# Reading a Binder Interface One Substitution at a Time

The target is a MarR family winged helix-turn-helix transcriptional regulator from Paeniglutamicibacter.

Target sequence: MPTSANITPPRDLSELFRRSTHRLRRTWTAKLAPFELTPYQSRALNCLDQQRWETESSATAGLRLKDIAERMRIAPRSATEVIDQLEAKKLVTRNADPLDRRATLVSLSDEGAALAQQVRSARRTHTEEYFGRLDAQERAELARILGKLAGSSDS

Starting binder sequence: GAEARFVQYALRRLGRPDPEVGRQARIALRSYAEDDEESLDELLSIVAAVPPESLDDPEDREIVRAIKAYWEDDDLAALQRAVRKFRQ

The predicted pose of the binder on its target:
């Protein structure tokens, strides 16, 4: 068994990590197929859903396109294209403020909100299924380890 | 790496004759980052969703099959063989 003091990063750990994360993402992509959403469409829908829950009294006011792009970490023109696609599917509504011609506000339609809830539920189930082979102690240790690798240790 | 560049090449190639693939590819290619596994997975998933039998060009069918083998079955060797063949 190798000692940590004498090893370059082990290739077996990299391969195990790659296989695990690919399986997680691949199986999630398969779970998305019934919703007929691209991954970027799903992310935009979720972004709007989270805003709706955080500001319930202003849910119909929505988010500006630039805020959507920032939250999704994509270019503004990409956010516009994704929102155009969602609007064509009648999942979002898009309103210009006549008093502020630069502002476009995007919000979920009723259908979009219902779909976003279904997607959120499916993600919870998928996560439970994927990690369900691990007991609570194993999941806690995995979370600790992955947190170290994800940059909480600032190397 | 070479695999990521190949998947980007495949997307650009497939997006020309298929407007739906082209729309998805444009957003995904614009958002791709070299060390971002999620952005690579976006590229892979778009290519893997194309049925090979829907493509007229045999090279396009071979490219899609190689990427599907990697994405769906974790067959990295199949992807790497295609990378070598089409990189010439």

The structures and binding effects described here are all computed predictions; none has been measured.

## Trp71→Gln

Trp71 sits in the binder's helix 4. Its side chain packs against the target's His22, Arg26 and Thr29, and its backbone hydrogen-bonds to Arg26. What happens when this large aromatic becomes a smaller, polar glutamine?

The modelled interaction gets weaker, so the starting design remains the parent. The model finds no reliable placement for this variant, which leaves no new contacts to read. A likely reason is that glutamine cannot replace the broad aromatic surface of tryptophan.

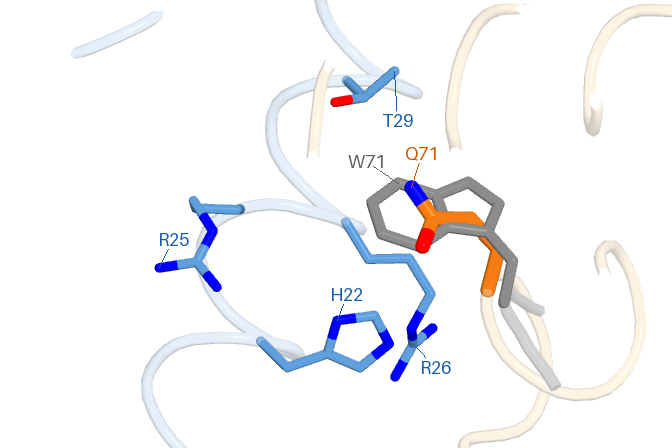
Trp71→Gln in close-up, with the target's His22, Arg25, Arg26 and Thr29; the old side chain is gray, the new one orange and the target's residues blue. These views use one predicted model apiece and draw its polar contacts as dashes; the text goes by what most predictions agree on, which may be fewer bonds.

## Glu38→Asp

Glu38, in the binder's helix 3, makes only slight contact with the target's Arg25. Aspartate keeps the negative charge on a shorter side chain. Does the change matter here?

Predicted binding is essentially unchanged, and the parent stays. Asp38 now packs against the target's Pro39 and forms a salt bridge with Arg43. Elsewhere, the binder's Asp36 also pairs with Arg43 and its Asp74 packs on His22, while its Tyr70 loses a hydrogen bond to Arg18. These gains and losses may roughly cancel.

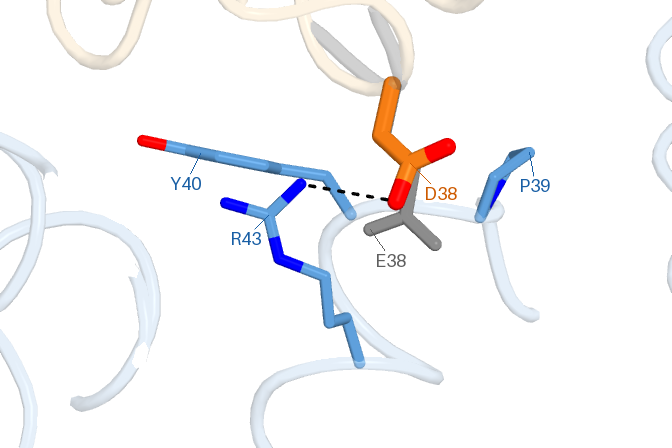
Glu38→Asp in close-up, with the target's Pro39, Tyr40 and Arg43.

## Glu37→Asp

The neighbouring Glu37, also in helix 3, forms a salt bridge with the target's Arg25. Can a shorter acid do the same job?

The predicted effect is neutral, and the parent is kept. Asp37 makes only slight contact with the target's Arg18 and Arg25, so the salt bridge is gone, probably because the side chain is shorter. Meanwhile, the binder's Glu38 packs on Arg25 and its Asp41 gains a hydrogen bond to His22, which may compensate.

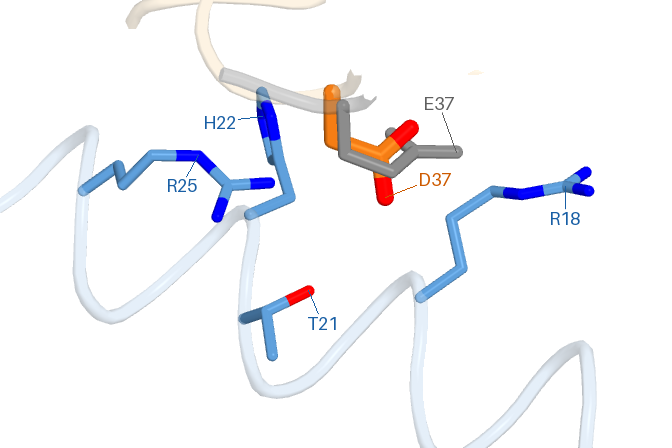
Glu37→Asp in close-up, with the target's Arg18, Thr21, His22 and Arg25.

## Asp41→Gln

Asp41, further along helix 3, packs on the target's Arg25 and forms a salt bridge with it. Glutamine is still polar but has no charge. Is the charge essential?

Predicted affinity neither rises nor falls appreciably, so the parent does not change. Gln41 still packs on Arg25 and hydrogen-bonds to the target's His22. The binder's Trp71 also packs on Arg25, but Glu37 loses its salt bridge there and Tyr70 no longer packs on His22. The new polar contact may offset the lost charge pairing.

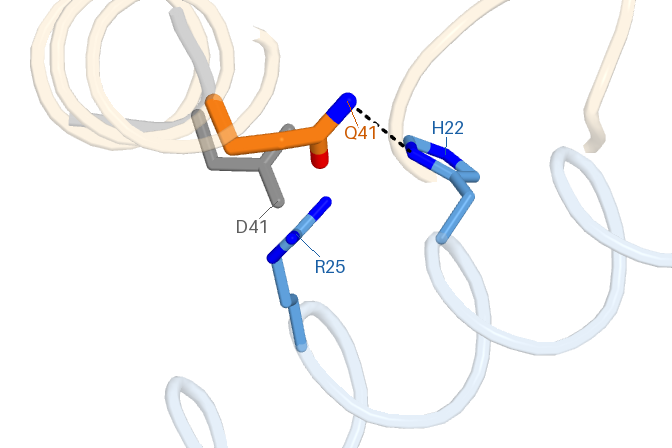
Asp41→Gln in close-up, with the target's His22 and Arg25.

## Glu42→Asp

Glu42, in helix 3, packs on the target's Pro39 and Tyr40. The substitution again shortens an acid. Will the loss of reach cost anything?

It brings a predicted gain, and this variant becomes the parent. Asp42 gives up Pro39 but still packs on Tyr40, adds a hydrogen bond to it, and forms a salt bridge with the target's Arg43. Around it, the binder's Glu37 and Glu38 pack on Arg18 and Arg25, while Glu37 loses its salt bridge to Arg25 and Asp74 loses its own to Arg18. The new pairing of opposite charges at Arg43 probably helps.

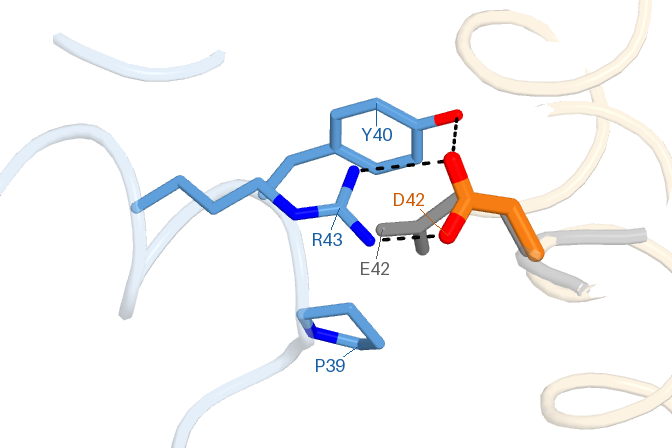
Glu42→Asp in close-up, with the target's Pro39, Tyr40 and Arg43.

## Arg23→Lys/Asp41→Leu

Two binder positions change together. Arg23, in helix 2, only grazes the target's Gln85. Asp41 in the new parent packs on Arg25, forms a salt bridge with it and hydrogen-bonds to His22. Arg23 keeps its positive charge as lysine, but Asp41 becomes a greasy leucine. Is that a fair trade?

Predicted binding is improved, and the double variant becomes the parent. Lys23 still only grazes Gln85, while Leu41 packs on both His22 and Arg25. The binder's Glu38 and Asp42 now form salt bridges with Arg25, though Glu37 and Glu38 lose packing contacts. Nearby acids may therefore supply the charge that position 41 gives up, but the pair was not separated, so neither substitution can take sole credit.

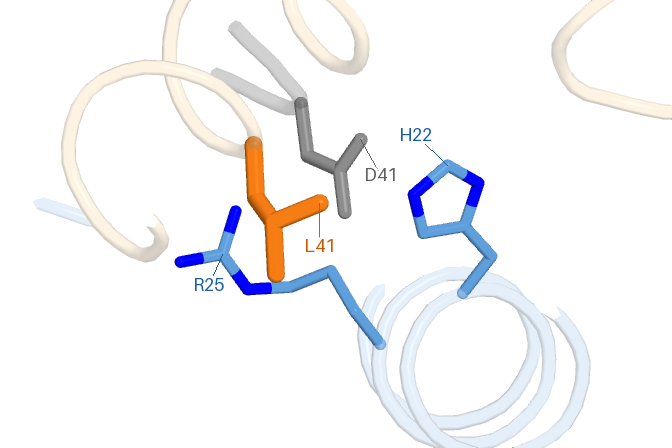
Asp41→Leu in close-up, with the target's His22 and Arg25.

## Glu38→Asp/Asp42→Glu

Both positions lie in helix 3. In the parent, Glu38 forms a salt bridge with the target's Arg25. Asp42 pairs with Arg25 and Arg43, and it packs on and hydrogen-bonds to Tyr40. This variant shortens one acid and lengthens the other. Does it matter which acid sits where?

There is a large predicted loss, and the parent stays. Asp38 keeps its salt bridge with Arg25. Glu42 also pairs with Arg25 and packs on Pro39 and Tyr40, but it loses the salt bridge to Arg43 and the hydrogen bond to Tyr40. Those losses may contribute, although the two substitutions cannot be told apart here. New contacts from the binder's Arg30 to Ala75 and from the backbone of Trp71 to His22 do not rescue the prediction.

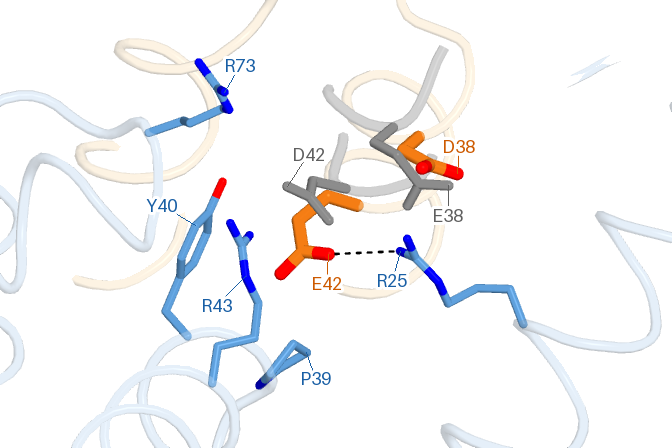
Glu38→Asp/Asp42→Glu in close-up, with the target's Arg25, Pro39, Tyr40, Arg43 and Arg73.

## Trp71→Asp

Trp71 now packs on the target's His22, Arg25 and Arg26, with a backbone hydrogen bond to Arg26. Two arginines nearby might seem to invite an acid. Would aspartate serve better?

The predicted effect is negative, and the parent is retained. Asp71 hydrogen-bonds to His22 through both its side chain and its backbone, but forms no salt bridge with either arginine. The binder's Tyr70 also stops packing on His22, and its Asp74 now lies near the like-charged Glu15. The small acid probably cannot make up for the lost aromatic packing.

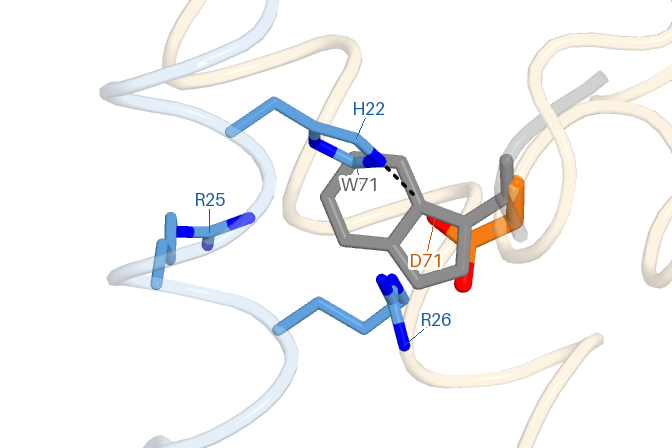
Trp71→Asp in close-up, with the target's His22, Arg25 and Arg26.

## Arg30→Lys/Glu72→Gln

Arg30, in helix 2, forms a salt bridge with the target's Glu81, hydrogen-bonds to Ser78, and packs on Arg77 despite the like charge. Glu72, in helix 4, packs on Arg26. Lysine keeps the charge at position 30, while glutamine removes it at position 72. Is positive charge alone enough at position 30?

Predicted affinity falls, and the parent holds. Lys30 packs only on Ala75, losing all the earlier contacts, while Gln72 still packs on Arg26. The missing polar contacts at position 30 may explain the drop, but the pair leaves the cause open.

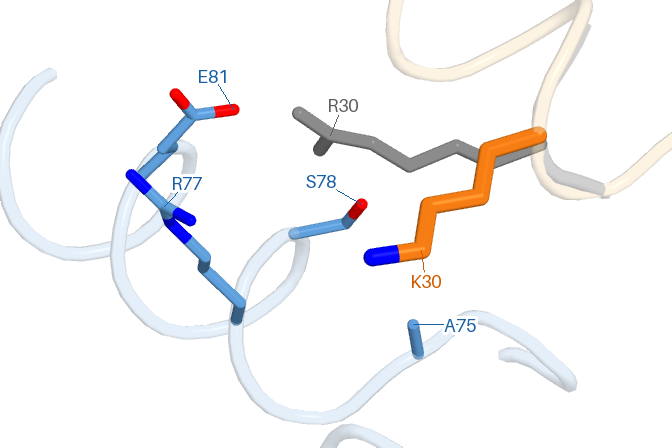
Arg30→Lys in close-up, with the target's Ala75, Arg77, Ser78 and Glu81.

## Arg30→Leu

Here Arg30 changes alone, giving up the same contacts with Arg77, Ser78 and Glu81 for a chance at greasy packing. Can leucine hold this spot?

The modelled interaction gets weaker, and the parent is unchanged. Leu30 packs on the target's Ala75 and nothing else. An uncharged, nonpolar side chain cannot form a salt bridge with Glu81 or a hydrogen bond to Ser78, which probably accounts for the loss.

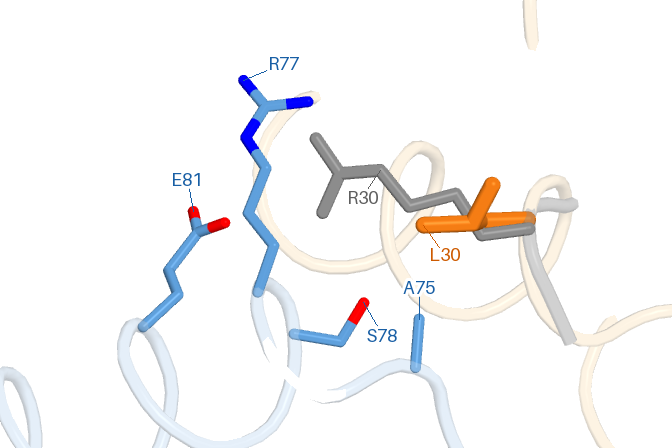
Arg30→Leu in close-up, with the target's Ala75, Arg77, Ser78 and Glu81.

## Arg30→Gln/Trp71→Phe

Arg30 again starts with its contacts to Arg77, Ser78 and Glu81, and Trp71 with its packing on His22, Arg25 and Arg26 and its backbone bond to Arg26. Each replacement keeps part of the original character: polarity at 30, aromaticity at 71. Is part enough?

Predicted binding is reduced, so the parent carries on. Gln30 keeps the packing on Arg77 and the hydrogen bond to Ser78 but loses the salt bridge to Glu81. Phe71 keeps its three packing partners but not the backbone bond. The binder's Ser31 gains contacts with Ile74 and the backbone of Ala75. The lost charge pairing may matter, but the two substitutions are not separated.

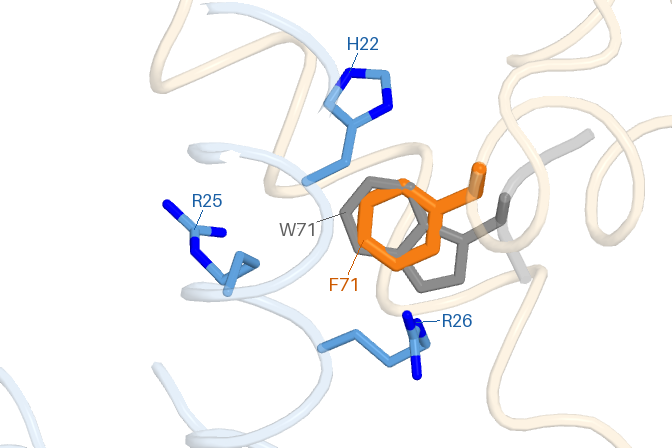
Trp71→Phe in close-up, with the target's His22, Arg25 and Arg26.

## Tyr70→Phe/Glu72→Lys

Both residues are in helix 4. Tyr70 packs on the target's His22, and Glu72 packs on Arg26. One substitution removes a hydroxyl group; the other reverses a charge. What should follow?

There is a predicted loss, and the parent remains. Phe70 still packs on His22, whereas Lys72 makes only slight contact with Arg26. Like charges at Lys72 and Arg26 may be unfavorable, but this combined variant cannot assign the blame.

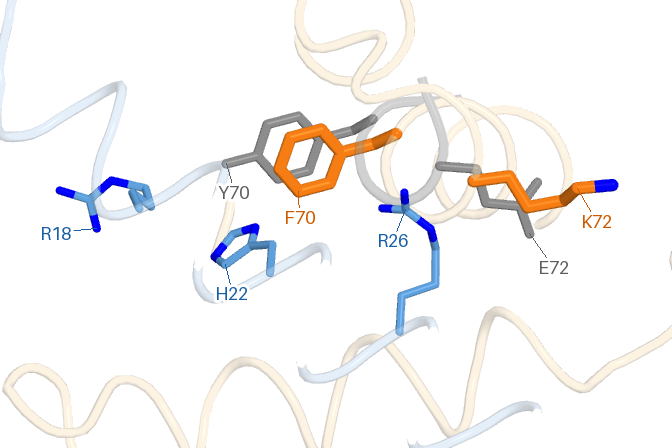
Tyr70→Phe/Glu72→Lys in close-up, with the target's Arg18, His22 and Arg26.

## Asp74→Tyr

Asp74 lies in a binder loop, where it forms salt bridges with the target's Arg18 and Arg19 and packs on Arg19. Tyrosine would give up both charge pairings for a larger aromatic surface. Which counts for more?

The predicted effect is positive, and this variant becomes the parent. Tyr74 packs on Glu15, Arg19 and His22 and hydrogen-bonds to Glu15. The backbones of the binder's Tyr70 and Trp71 now hydrogen-bond to His22, and Trp71 packs on Thr29 but loses its backbone bond to Arg26. The larger side chain's wider contact probably outweighs the lost salt bridges.

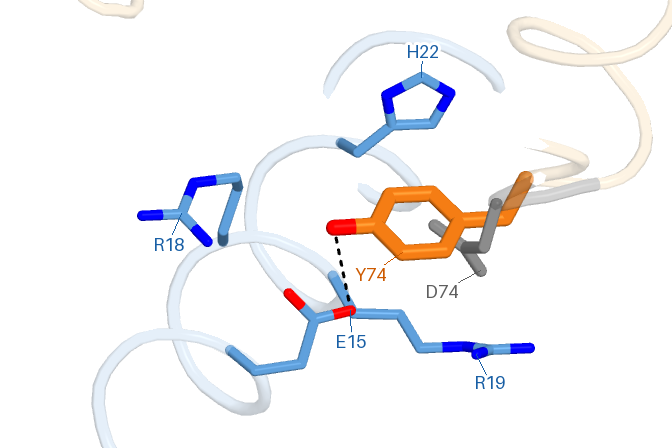
Asp74→Tyr in close-up, with the target's Glu15, Arg18, Arg19 and His22.

## Tyr74→Lys

Tyr74 now touches Glu15, Arg19 and His22. Lysine could in principle pair with the acidic Glu15, but the target's Arg18 and Arg19 are also close by. Which neighbour wins?

There is a large predicted loss, and the parent stands. The model gives no dependable placement for the variant, so its contacts cannot be interpreted. Repulsion from the nearby arginines, together with the lost aromatic surface, is a plausible cause.

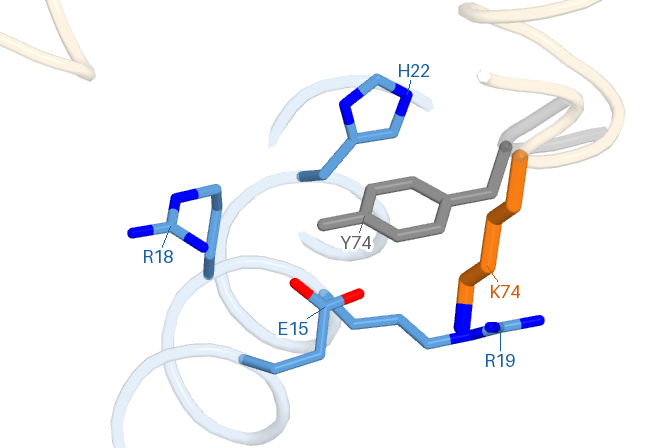
Tyr74→Lys in close-up, with the target's Glu15, Arg18, Arg19 and His22.

## Leu41→Ile

Leu41, in helix 3, packs on the target's His22 and Arg25. Isoleucine is equally greasy and the same size, but branches differently. Can the interface tell them apart?

Predicted affinity falls sharply, and the parent is kept. Ile41 packs on the same two residues, so its own contacts do not explain the result. Elsewhere, the binder loses the backbone hydrogen bond from Tyr70 to His22 and the one from Tyr74 to Glu15. Those losses may contribute, but the size of the drop remains unexplained.

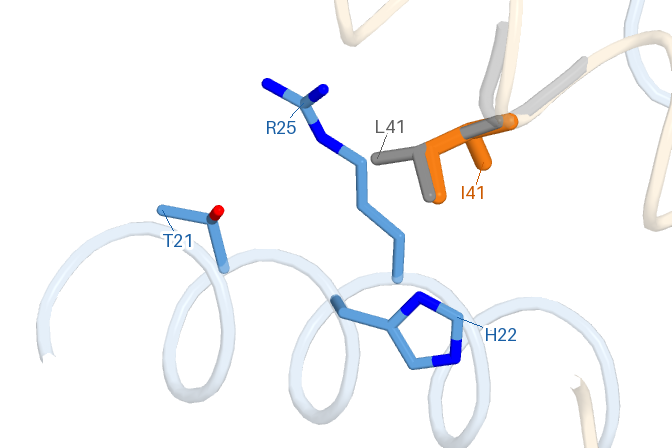
Leu41→Ile in close-up, with the target's Thr21, His22 and Arg25.

## Trp71→Tyr

In the parent, Trp71 packs on the target's His22, Arg25, Arg26 and Thr29, with a backbone hydrogen bond to His22. Tyrosine is also aromatic, but smaller. Will it do?

The modelled interaction becomes much weaker, and the parent is not replaced. Tyr71 packs only on His22 and Arg26, though its backbone now bonds to both. The binder's Glu38 gains a backbone bond to Arg25, while Tyr70 loses its own to His22. The smaller ring probably covers too little of the target.

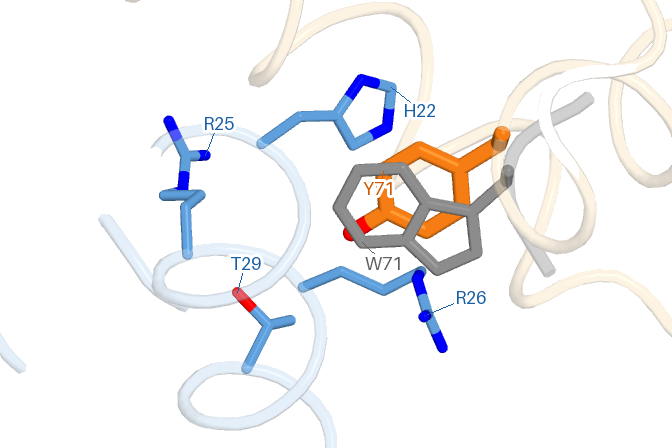
Trp71→Tyr in close-up, with the target's His22, Arg25, Arg26 and Thr29.

## The best design

The overall best is the variant that introduced Tyr74. It differs from the starting design by Arg23→Lys, Asp41→Leu, Glu42→Asp and Asp74→Tyr, and its predicted gain over that design is large.

Final binder sequence: GAEARFVQYALRRLGRPDPEVGKQARIALRSYAEDDEESLLDLLSIVAAVPPESLDDPEDREIVRAIKAYWEDYDLAALQRAVRKFRQ

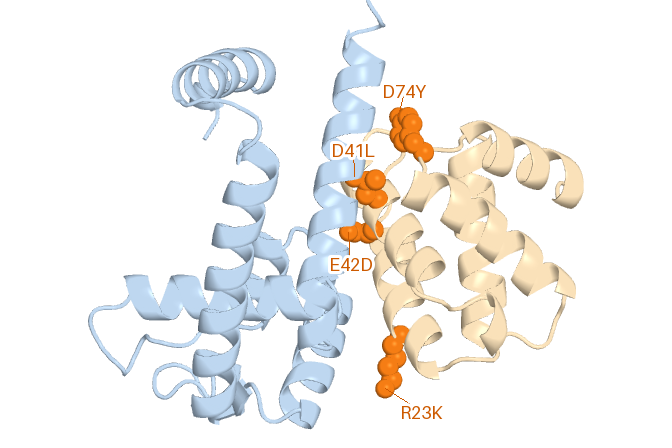
The whole final complex, with the target in pale blue, the binder in pale orange, and the side chains that differ from the start shown as orange spheres.

## What this target wants from a binder

The predictions favor a large aromatic at binder position 71, packed against the target's His22, Arg25, Arg26 and Thr29. Tryptophan is preferred: glutamine, aspartate and tyrosine each do worse alone, as does phenylalanine when paired with a change at position 30. At position 74, tyrosine is favored over aspartate beside Glu15, Arg19 and His22, and lysine is best avoided.

Position 30 favors arginine, which reaches Arg77, Ser78 and Glu81. Leucine alone is worse, as are the variants containing lysine or glutamine, though those carried second substitutions. All three replacements lose the salt bridge to Glu81.

In helix 3, the target's Arg25 and Arg43 suit acidic partners. Position 42 favors aspartate over glutamate in the starting design; the later return to glutamate also fared badly, but alongside a change at 38. Position 41 seems to suit leucine, though its gain arrived together with Arg23→Lys. Isoleucine is a poor substitute there, for reasons the contacts do not settle. Positions 37 and 38 tolerated a shorter acid in the starting design.

Gln24, Arg26, Ile27 and Ala28 of the binder also touch the target, at Thr38, Glu81, Tyr40 and Ser78. They were never varied, so their importance remains open. Overall, the predictions favor broad aromatic packing around His22, acids facing Arg25 and Arg43, and an arginine facing Glu81. They also advise against assuming that a similar side chain will do the same job.